User: How does a small protein grip a surface that mixes charged side chains with greasy ones and a stretch of strand? The target is a universal stress protein family protein from Modestobacter roseus, and the binder is a 78-residue minibinder.

Target: MPAPSLLRVRRSSPVQPPEAAGPPPPGARRRLLAVVLDETDLDTLLPPAIAAAVLDDRPLTVAVLRPSPGWTIDAALVAALAVESERVTGQLTARAGARVRAAGLEPHVVVHHVRGLRGRRRATALTRALREVARRYDAEPIVRPLP

Starting binder: MITYHFEDLEEKRAYFIRMAAILAAAVKTGKLSPEEIAKFKKFLRQIAESKTNEVNLTFKSDEEFGEFMEIIAEAAKQ

Predicted complex (target, then binder):
Amino acid sequence: MPAPSLLRVRRSSPVQPPEAAGPPPPGARRRLLAVVLDETDLDTLLPPAIAAAVLDDRPLTVAVLRPSPGWTIDAALVAALAVESERVTGQLTARAGARVRAAGLEPHVVVHHVRGLRGRRRATALTRALREVARRYDAEPIVRPLP
Amino acid sequence: MITYHFEDLEEKRAYFIRMAAILAAAVKTGKLSPEEIAKFKKFLRQIAESKTNEVNLTFKSDEEFGEFMEIIAEAAKQ
């Protein structure tokens, strides 16, 4: 039961008067995680993730998943694919950060390169990548791309 | 700050080689300013200096990162 102590939106804690004190207690609200692959995901998945983070006063991580290029024999082809991939990565990352910042949240955008996103095992690769990002940042996934 | 995560050290190494090749090609065109070359080299250095499959890239903002990625993409057109 909460005592008549300080009511705080940013976190909830049954522990002593908190305002001047040290770190939040164990079990503080976890970071939220939004996972996106493309601009469609930014337009459809990011807004509800931002809304949840603002409403619950929780930090938000946006993980941009990018396909890891496969090996090819042709070095010129690999370079051309890498160029387009980096342009897309930059656009997604900048747009995600801007939207999170516009909502008054501190942007935290990570780029995670994933094997298998283009192959027959895409659903497995997405599941593995989501688990890894969630574990890495101790974050609760709240939106994810469909397999 | 932008974090790049790779599946393992081999993937990070392959990425570094690709980006280094792009820089080398772009320098030959003479279209990059000394400042742009320095930023590209700093980017590569950060990747090379990381001892793990994760690289923390030091950009002032996500907008600066996006602008840098456009520089990379534009340089590679040539």

Advisor: It has to pair the polar groups it buries while fitting the nonpolar ones. Here the binder's first strand pairs with target Val111 and His113, its first and third helices meet a target helix, and acidic side chains face target arginines. All structures, and all verdicts on whether binding rises, falls or holds, are computed rather than measured.

User: Does the binder change p.Glu7Asp/p.Arg18Ile leave binding intact?

Advisor: Yes, and it is predicted to improve it. In the loop after the first strand, Asp7 gives up a salt bridge to target Arg115 but keeps the one to Arg128. In the first helix, Ile18 touches target Pro69, as arginine did, and adds Val78. A nonpolar side chain plausibly suits that patch, though either change could be responsible. This mutant becomes the running best.

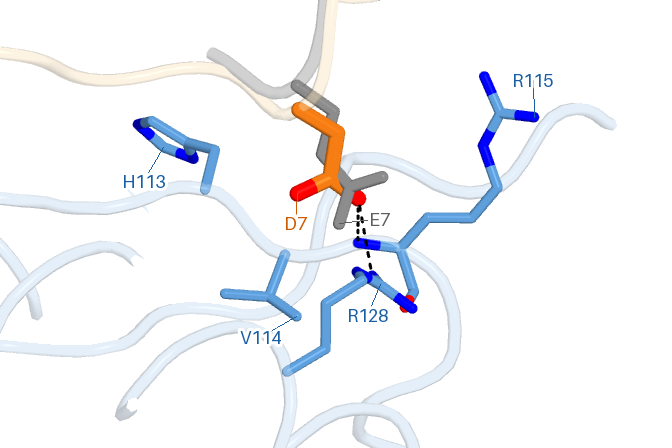
The p.Glu7Asp change near target Val114, Arg115 and Arg128, with the old side chain gray, the new one orange and target residues blue. Here and below, any dashes link polar atoms that lie close in one sampled model; the text counts only contacts that most of the models share.

User: Would p.His5Glu/p.Ala14Trp make a stronger or a weaker candidate?

Advisor: Much weaker, the predictions suggest. Glu5 preserves the strand pairing, forms a salt bridge with target Arg136 and hydrogen-bonds to His112 and Tyr137. Trp14, in the first helix, reaches target Gly70 and Trp71, where alanine had no steady contact. The third helix loses contacts with target Thr93 and Arg87, but the local gains leave so large a drop unexplained.

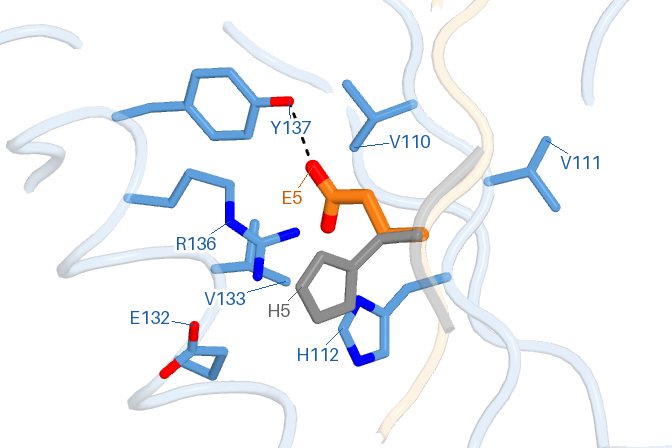
The p.His5Glu change near target His112, Arg136 and Tyr137.

User: Describe how p.Ile2Phe/p.Glu63Ile binds compared with the running best.

Advisor: It is predicted to bind far more weakly, with no reliable placement on the target. Binder Ile2, on the first strand, rested against target Thr93, while Glu63, in the third helix, only grazed Ala94. A ring may crowd the first site, or the lost charge may matter; the pair cannot be separated.

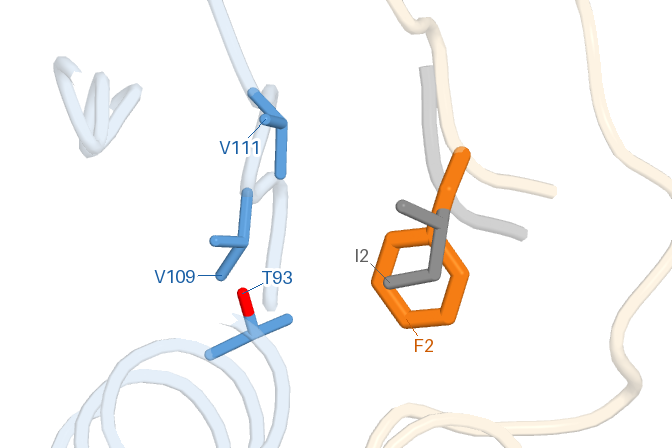
The p.Ile2Phe change near target Thr93, Val109 and Val111.

User: Is p.Asp62Leu/p.Met69Arg tolerated without loss of affinity?

Advisor: No, predicted affinity falls sharply, and no dependable complex emerges. Both positions are in the third helix. Asp62 paired with target Arg101, which leucine cannot do. Met69 lay against target Glu86 and Gly90, and arginine there may put a charge where close packing is needed.

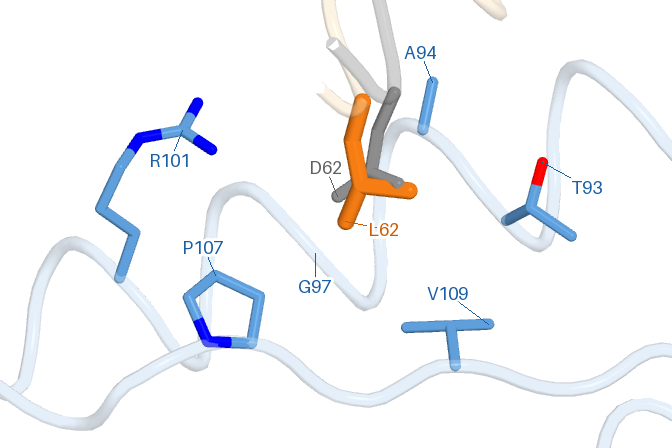
The p.Asp62Leu change near target Thr93, Gly97 and Arg101.

User: Does p.Glu54Asp/p.Met69Arg preserve binding?

Advisor: No, it badly impairs modelled binding. On the second strand, Asp54 keeps the salt bridge to target Arg136 but loses the hydrogen bond to Tyr137. Arg69 still touches target Gly90 but leaves Glu86, despite their opposite charges, and other third-helix contacts disappear. Arg69 is the common suspect in these two mutants, although it never appears alone.

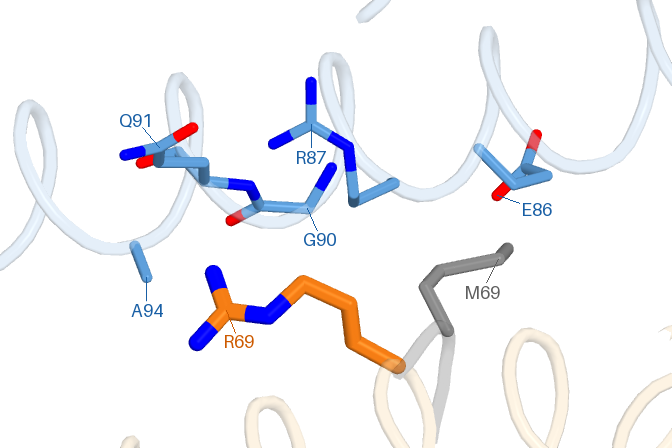
The p.Met69Arg change near target Glu86, Arg87 and Gly90.

User: Is p.Met69Phe/p.Ala73Leu a stronger or a weaker candidate?

Advisor: Far weaker by prediction, and its position on the target is uncertain. Binder Met69 fitted against target Glu86 and Gly90, and Ala73, a turn further on, against Arg87. A rigid ring and a larger branched side chain may together hold the two helices apart.

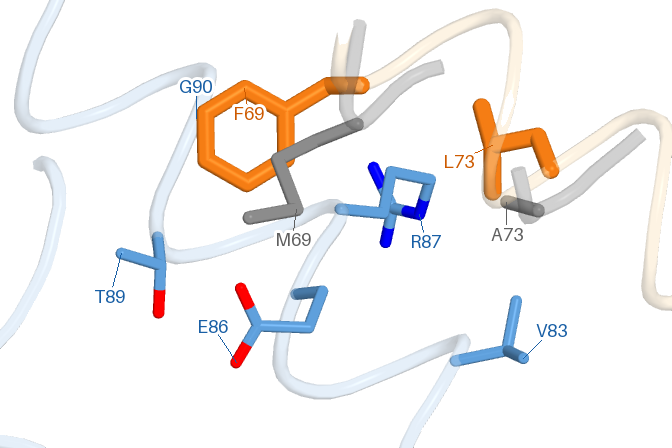
The p.Met69Phe/p.Ala73Leu changes near target Glu86, Arg87 and Gly90.

User: How does p.Tyr15Glu/p.Gly66Lys compare with the running best?

Advisor: Its expected binding is much weaker, with no trustworthy pose. Tyr15, in the first helix, hydrogen-bonded to target Glu86, and glutamate would set acid against acid. Gly66, in the third helix, skimmed target Gly90, where there may be little room for lysine. Either could account for the loss.

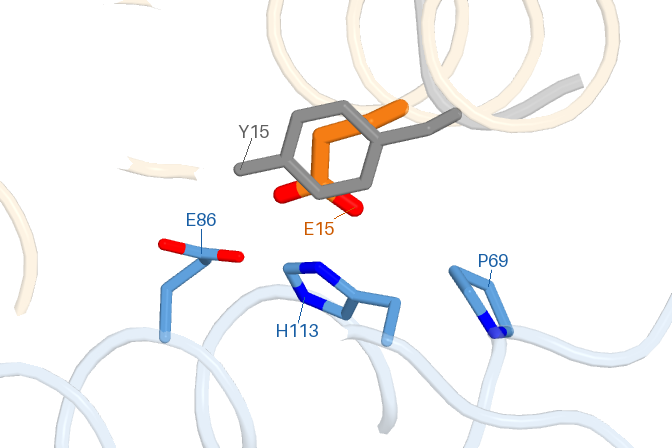
The p.Tyr15Glu change near target Pro69, Glu86 and His113.

User: Is p.Glu11Asp/p.Ala76Tyr tolerated?

Advisor: Yes, and computed affinity even improves greatly. In the first helix, Asp11 retains the salt bridge to target Arg115 but loses its packing there and the hydrogen bond to Ser68. Near the end of the third helix, alanine reached only target Val83, whereas Tyr76 also covers Ala79 and Ala80. Covering that nonpolar patch is the likelier source of the gain. Both changes join the running best.

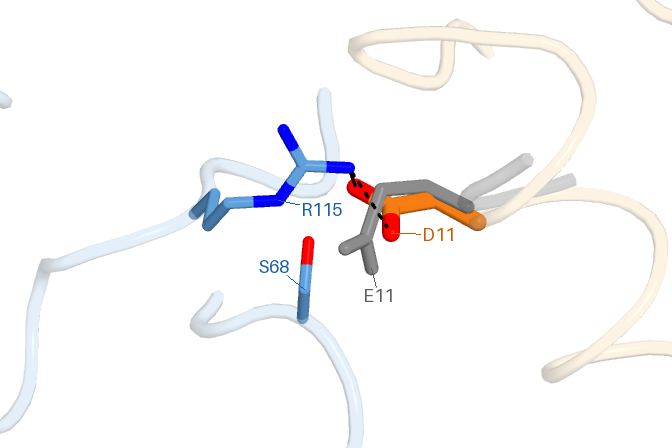
The p.Glu11Asp change near target Ser68 and Arg115.

User: Does p.Ile2Gln/p.Phe65Tyr leave binding intact?

Advisor: No, it is predicted to impair it. Binder Ile2 lightly brushed target Thr93, Val109 and Val111; glutamine brushes only Val109. In the third helix, Tyr65 meets target Thr89, Gly90 and Thr93 just as phenylalanine did. Burying added polar groups may carry a cost, but the contacts hardly explain the result.

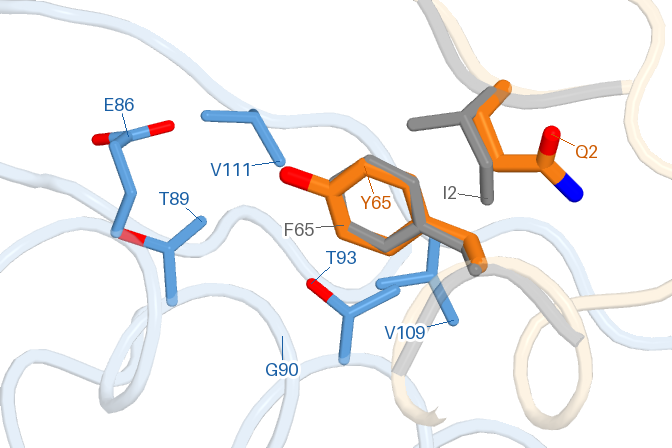
The p.Ile2Gln/p.Phe65Tyr changes near target Thr89, Gly90, Thr93 and Val109.

User: Would p.Ser61Asp/p.Glu70Asp be stronger or weaker?

Advisor: Weaker, going by the prediction. Binder loop position 61 has no steady target contact with either side chain. In the third helix, Glu70 lay against target Arg87, and Asp70 forms a salt bridge with it instead. The shorter side chain may sacrifice useful packing, or Asp61 may disturb the binder itself.

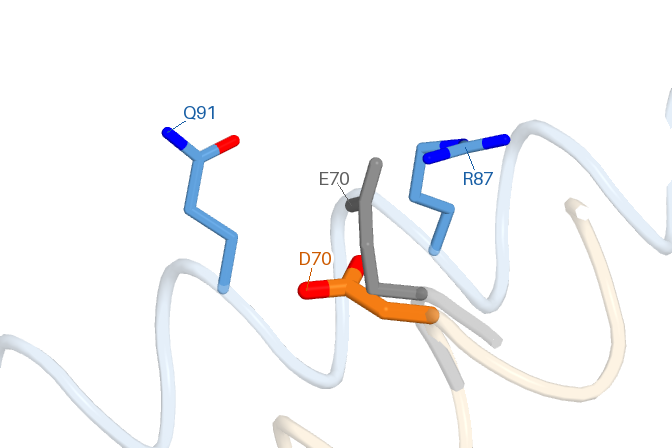
The p.Glu70Asp change near target Arg87 and Gln91.

User: Describe the binding of p.Glu63Ile/p.Tyr76Asp against the running best.

Advisor: It is modelled as far weaker. Binder Ile63 stays marginal, grazing target Ala94 and Arg101. Asp76 keeps target Val83 but uncovers Ala79 and Ala80, and brings a charge to a nonpolar surface. That supports a role for the tyrosine ring, though Ile63 also appeared in an earlier weakened mutant and may share the blame.

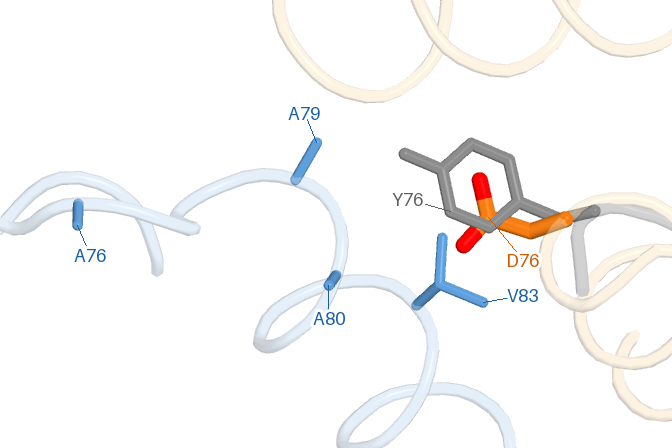
The binder's p.Tyr76Asp change near target Ala79, Ala80 and Val83.

User: Is p.Asp11Lys/p.Ile18Thr tolerated without loss of affinity?

Advisor: No, much of the predicted affinity is lost. Lys11 replaces the salt bridge to target Arg115 with a positive charge close beside it. The smaller, more polar Thr18 leaves target Pro69 and Val78 and touches Ala79 instead. Repulsion and poorer nonpolar packing probably both contribute.

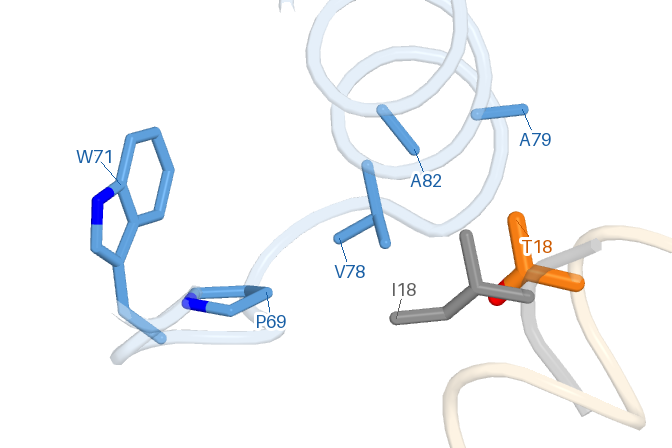
The p.Ile18Thr change near target Pro69, Val78 and Ala79.

User: Does binding survive p.Tyr15Lys/p.Met69Arg?

Advisor: No, computed binding is severely impaired, and the mutant finds no convincing pose. Binder Tyr15 rested on target Pro69, Glu86 and His113 and hydrogen-bonded to Glu86, which Met69 also touched. Positive charges might seem suited to that glutamate, but shape and packing appear to matter more. With Arg69 present again, the effect of Lys15 is unclear.

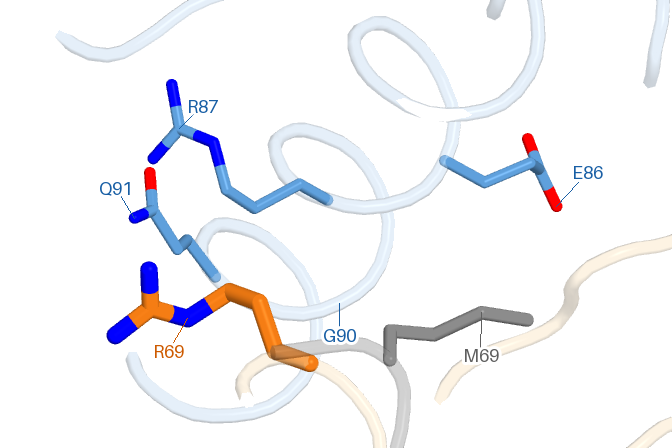
The p.Met69Arg change, with the mutant laid onto the earlier design's pose, near target Glu86, Arg87 and Gly90.

User: Would p.Ala14Glu/p.Asp62Tyr be a stronger or a weaker candidate?

Advisor: Stronger, the modelling suggests. Binder Ala14 touched target Trp71; Glu14 instead forms a salt bridge with Arg115, as binder Asp11 loses its own. Tyr62 gives up target Gly97 and the Arg101 salt bridge, keeps Thr93 and Val109, adds Pro107 and His108, and hydrogen-bonds to the Val109 backbone. Its ring and hydroxyl seem well matched to that strand. This mutant is the new running best.

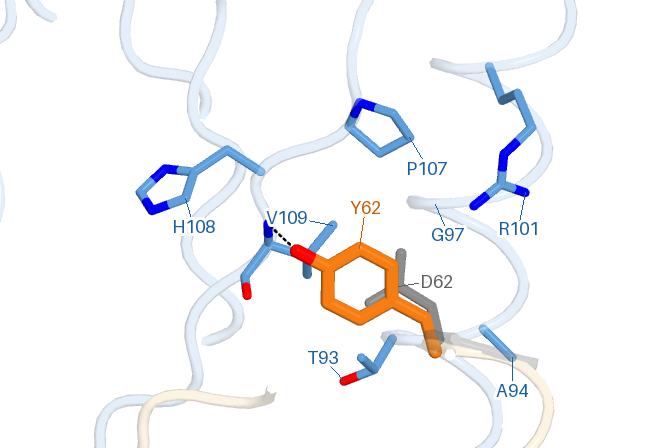
The p.Asp62Tyr change near target Thr93, Pro107, His108 and Val109.

User: How does p.His5Arg/p.Glu14Leu bind by comparison?

Advisor: About as well as the running best, by prediction, so it is not carried forward. Arg5 keeps the backbone pairing but loses the hydrogen bond to target His112 and sits near the like-charged Arg136. Leu14 trades target Arg115 for Trp71, and binder Asp11 resumes the salt bridge. Glu14 thus looks dispensable, pointing to Tyr62 as the likelier source of the previous gain.

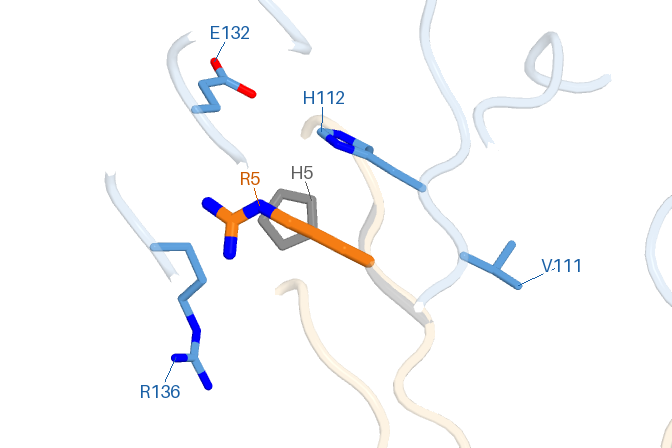
The p.His5Arg change near target Val111, His112 and Arg136.

User: Is p.Ile2Leu/p.Ile22Pro tolerated?

Advisor: Yes, with predicted affinity essentially unchanged, and the running best stays. Binder Leu2 remains peripheral, lightly touching target Thr93 and the nearby strand. Proline often disrupts helices, yet Pro22, in the first helix, meets target Ala79 and Val83 as isoleucine did. A compact nonpolar side chain may be enough there.

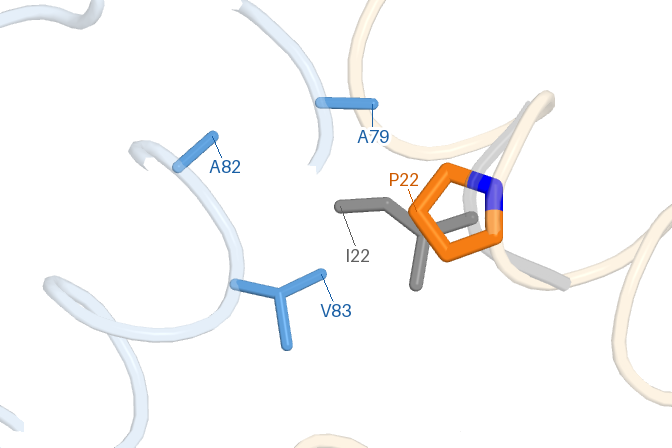
The p.Ile22Pro change near target Ala79, Ala82 and Val83.

User: Which design is best overall?

Advisor: The one carrying p.Glu7Asp/p.Glu11Asp/p.Ala14Glu/p.Arg18Ile/p.Asp62Tyr/p.Ala76Tyr. It is predicted to bind far better than the start, with a confidently modelled interface.

Final binder: MITYHFDDLEDKREYFIIMAAILAAAVKTGKLSPEEIAKFKKFLRQIAESKTNEVNLTFKSYEEFGEFMEIIAEAYKQ

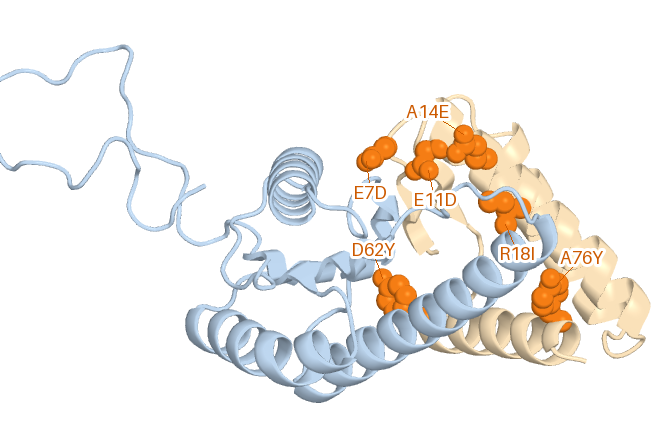
The whole final complex, with the target pale blue, the binder pale orange and side chains that differ from the start as orange spheres.

User: What does this target want from a binder?

Advisor: The predictions favor backbone pairing of binder positions 3 and 5 with target Val111 and His113, and acids at 7, 8, 11 and 54 facing target Arg128, Arg115 and Arg136. Position 14 accepts glutamate or leucine. They favor nonpolar side chains at 18 and 22 and tyrosine at 76, covering target Pro69 and the patch from Val78 to Val83. Binder Tyr4 and Tyr15 hydrogen-bond to target Glu86, Tyr62 lies along target Pro107 to Val109, and Phe65, Met69, Glu70 and small Ala73 fit against the target helix.

They disfavor charges at binder positions 15, 69 and 76, a positive charge at 11, and extra bulk at 66, 69 and 73, where the helices meet. Since every mutant carried two changes, these assignments remain inferences. A new salt bridge is no guarantee of better predicted binding, while every predicted gain came with wider packing by an aliphatic or aromatic side chain.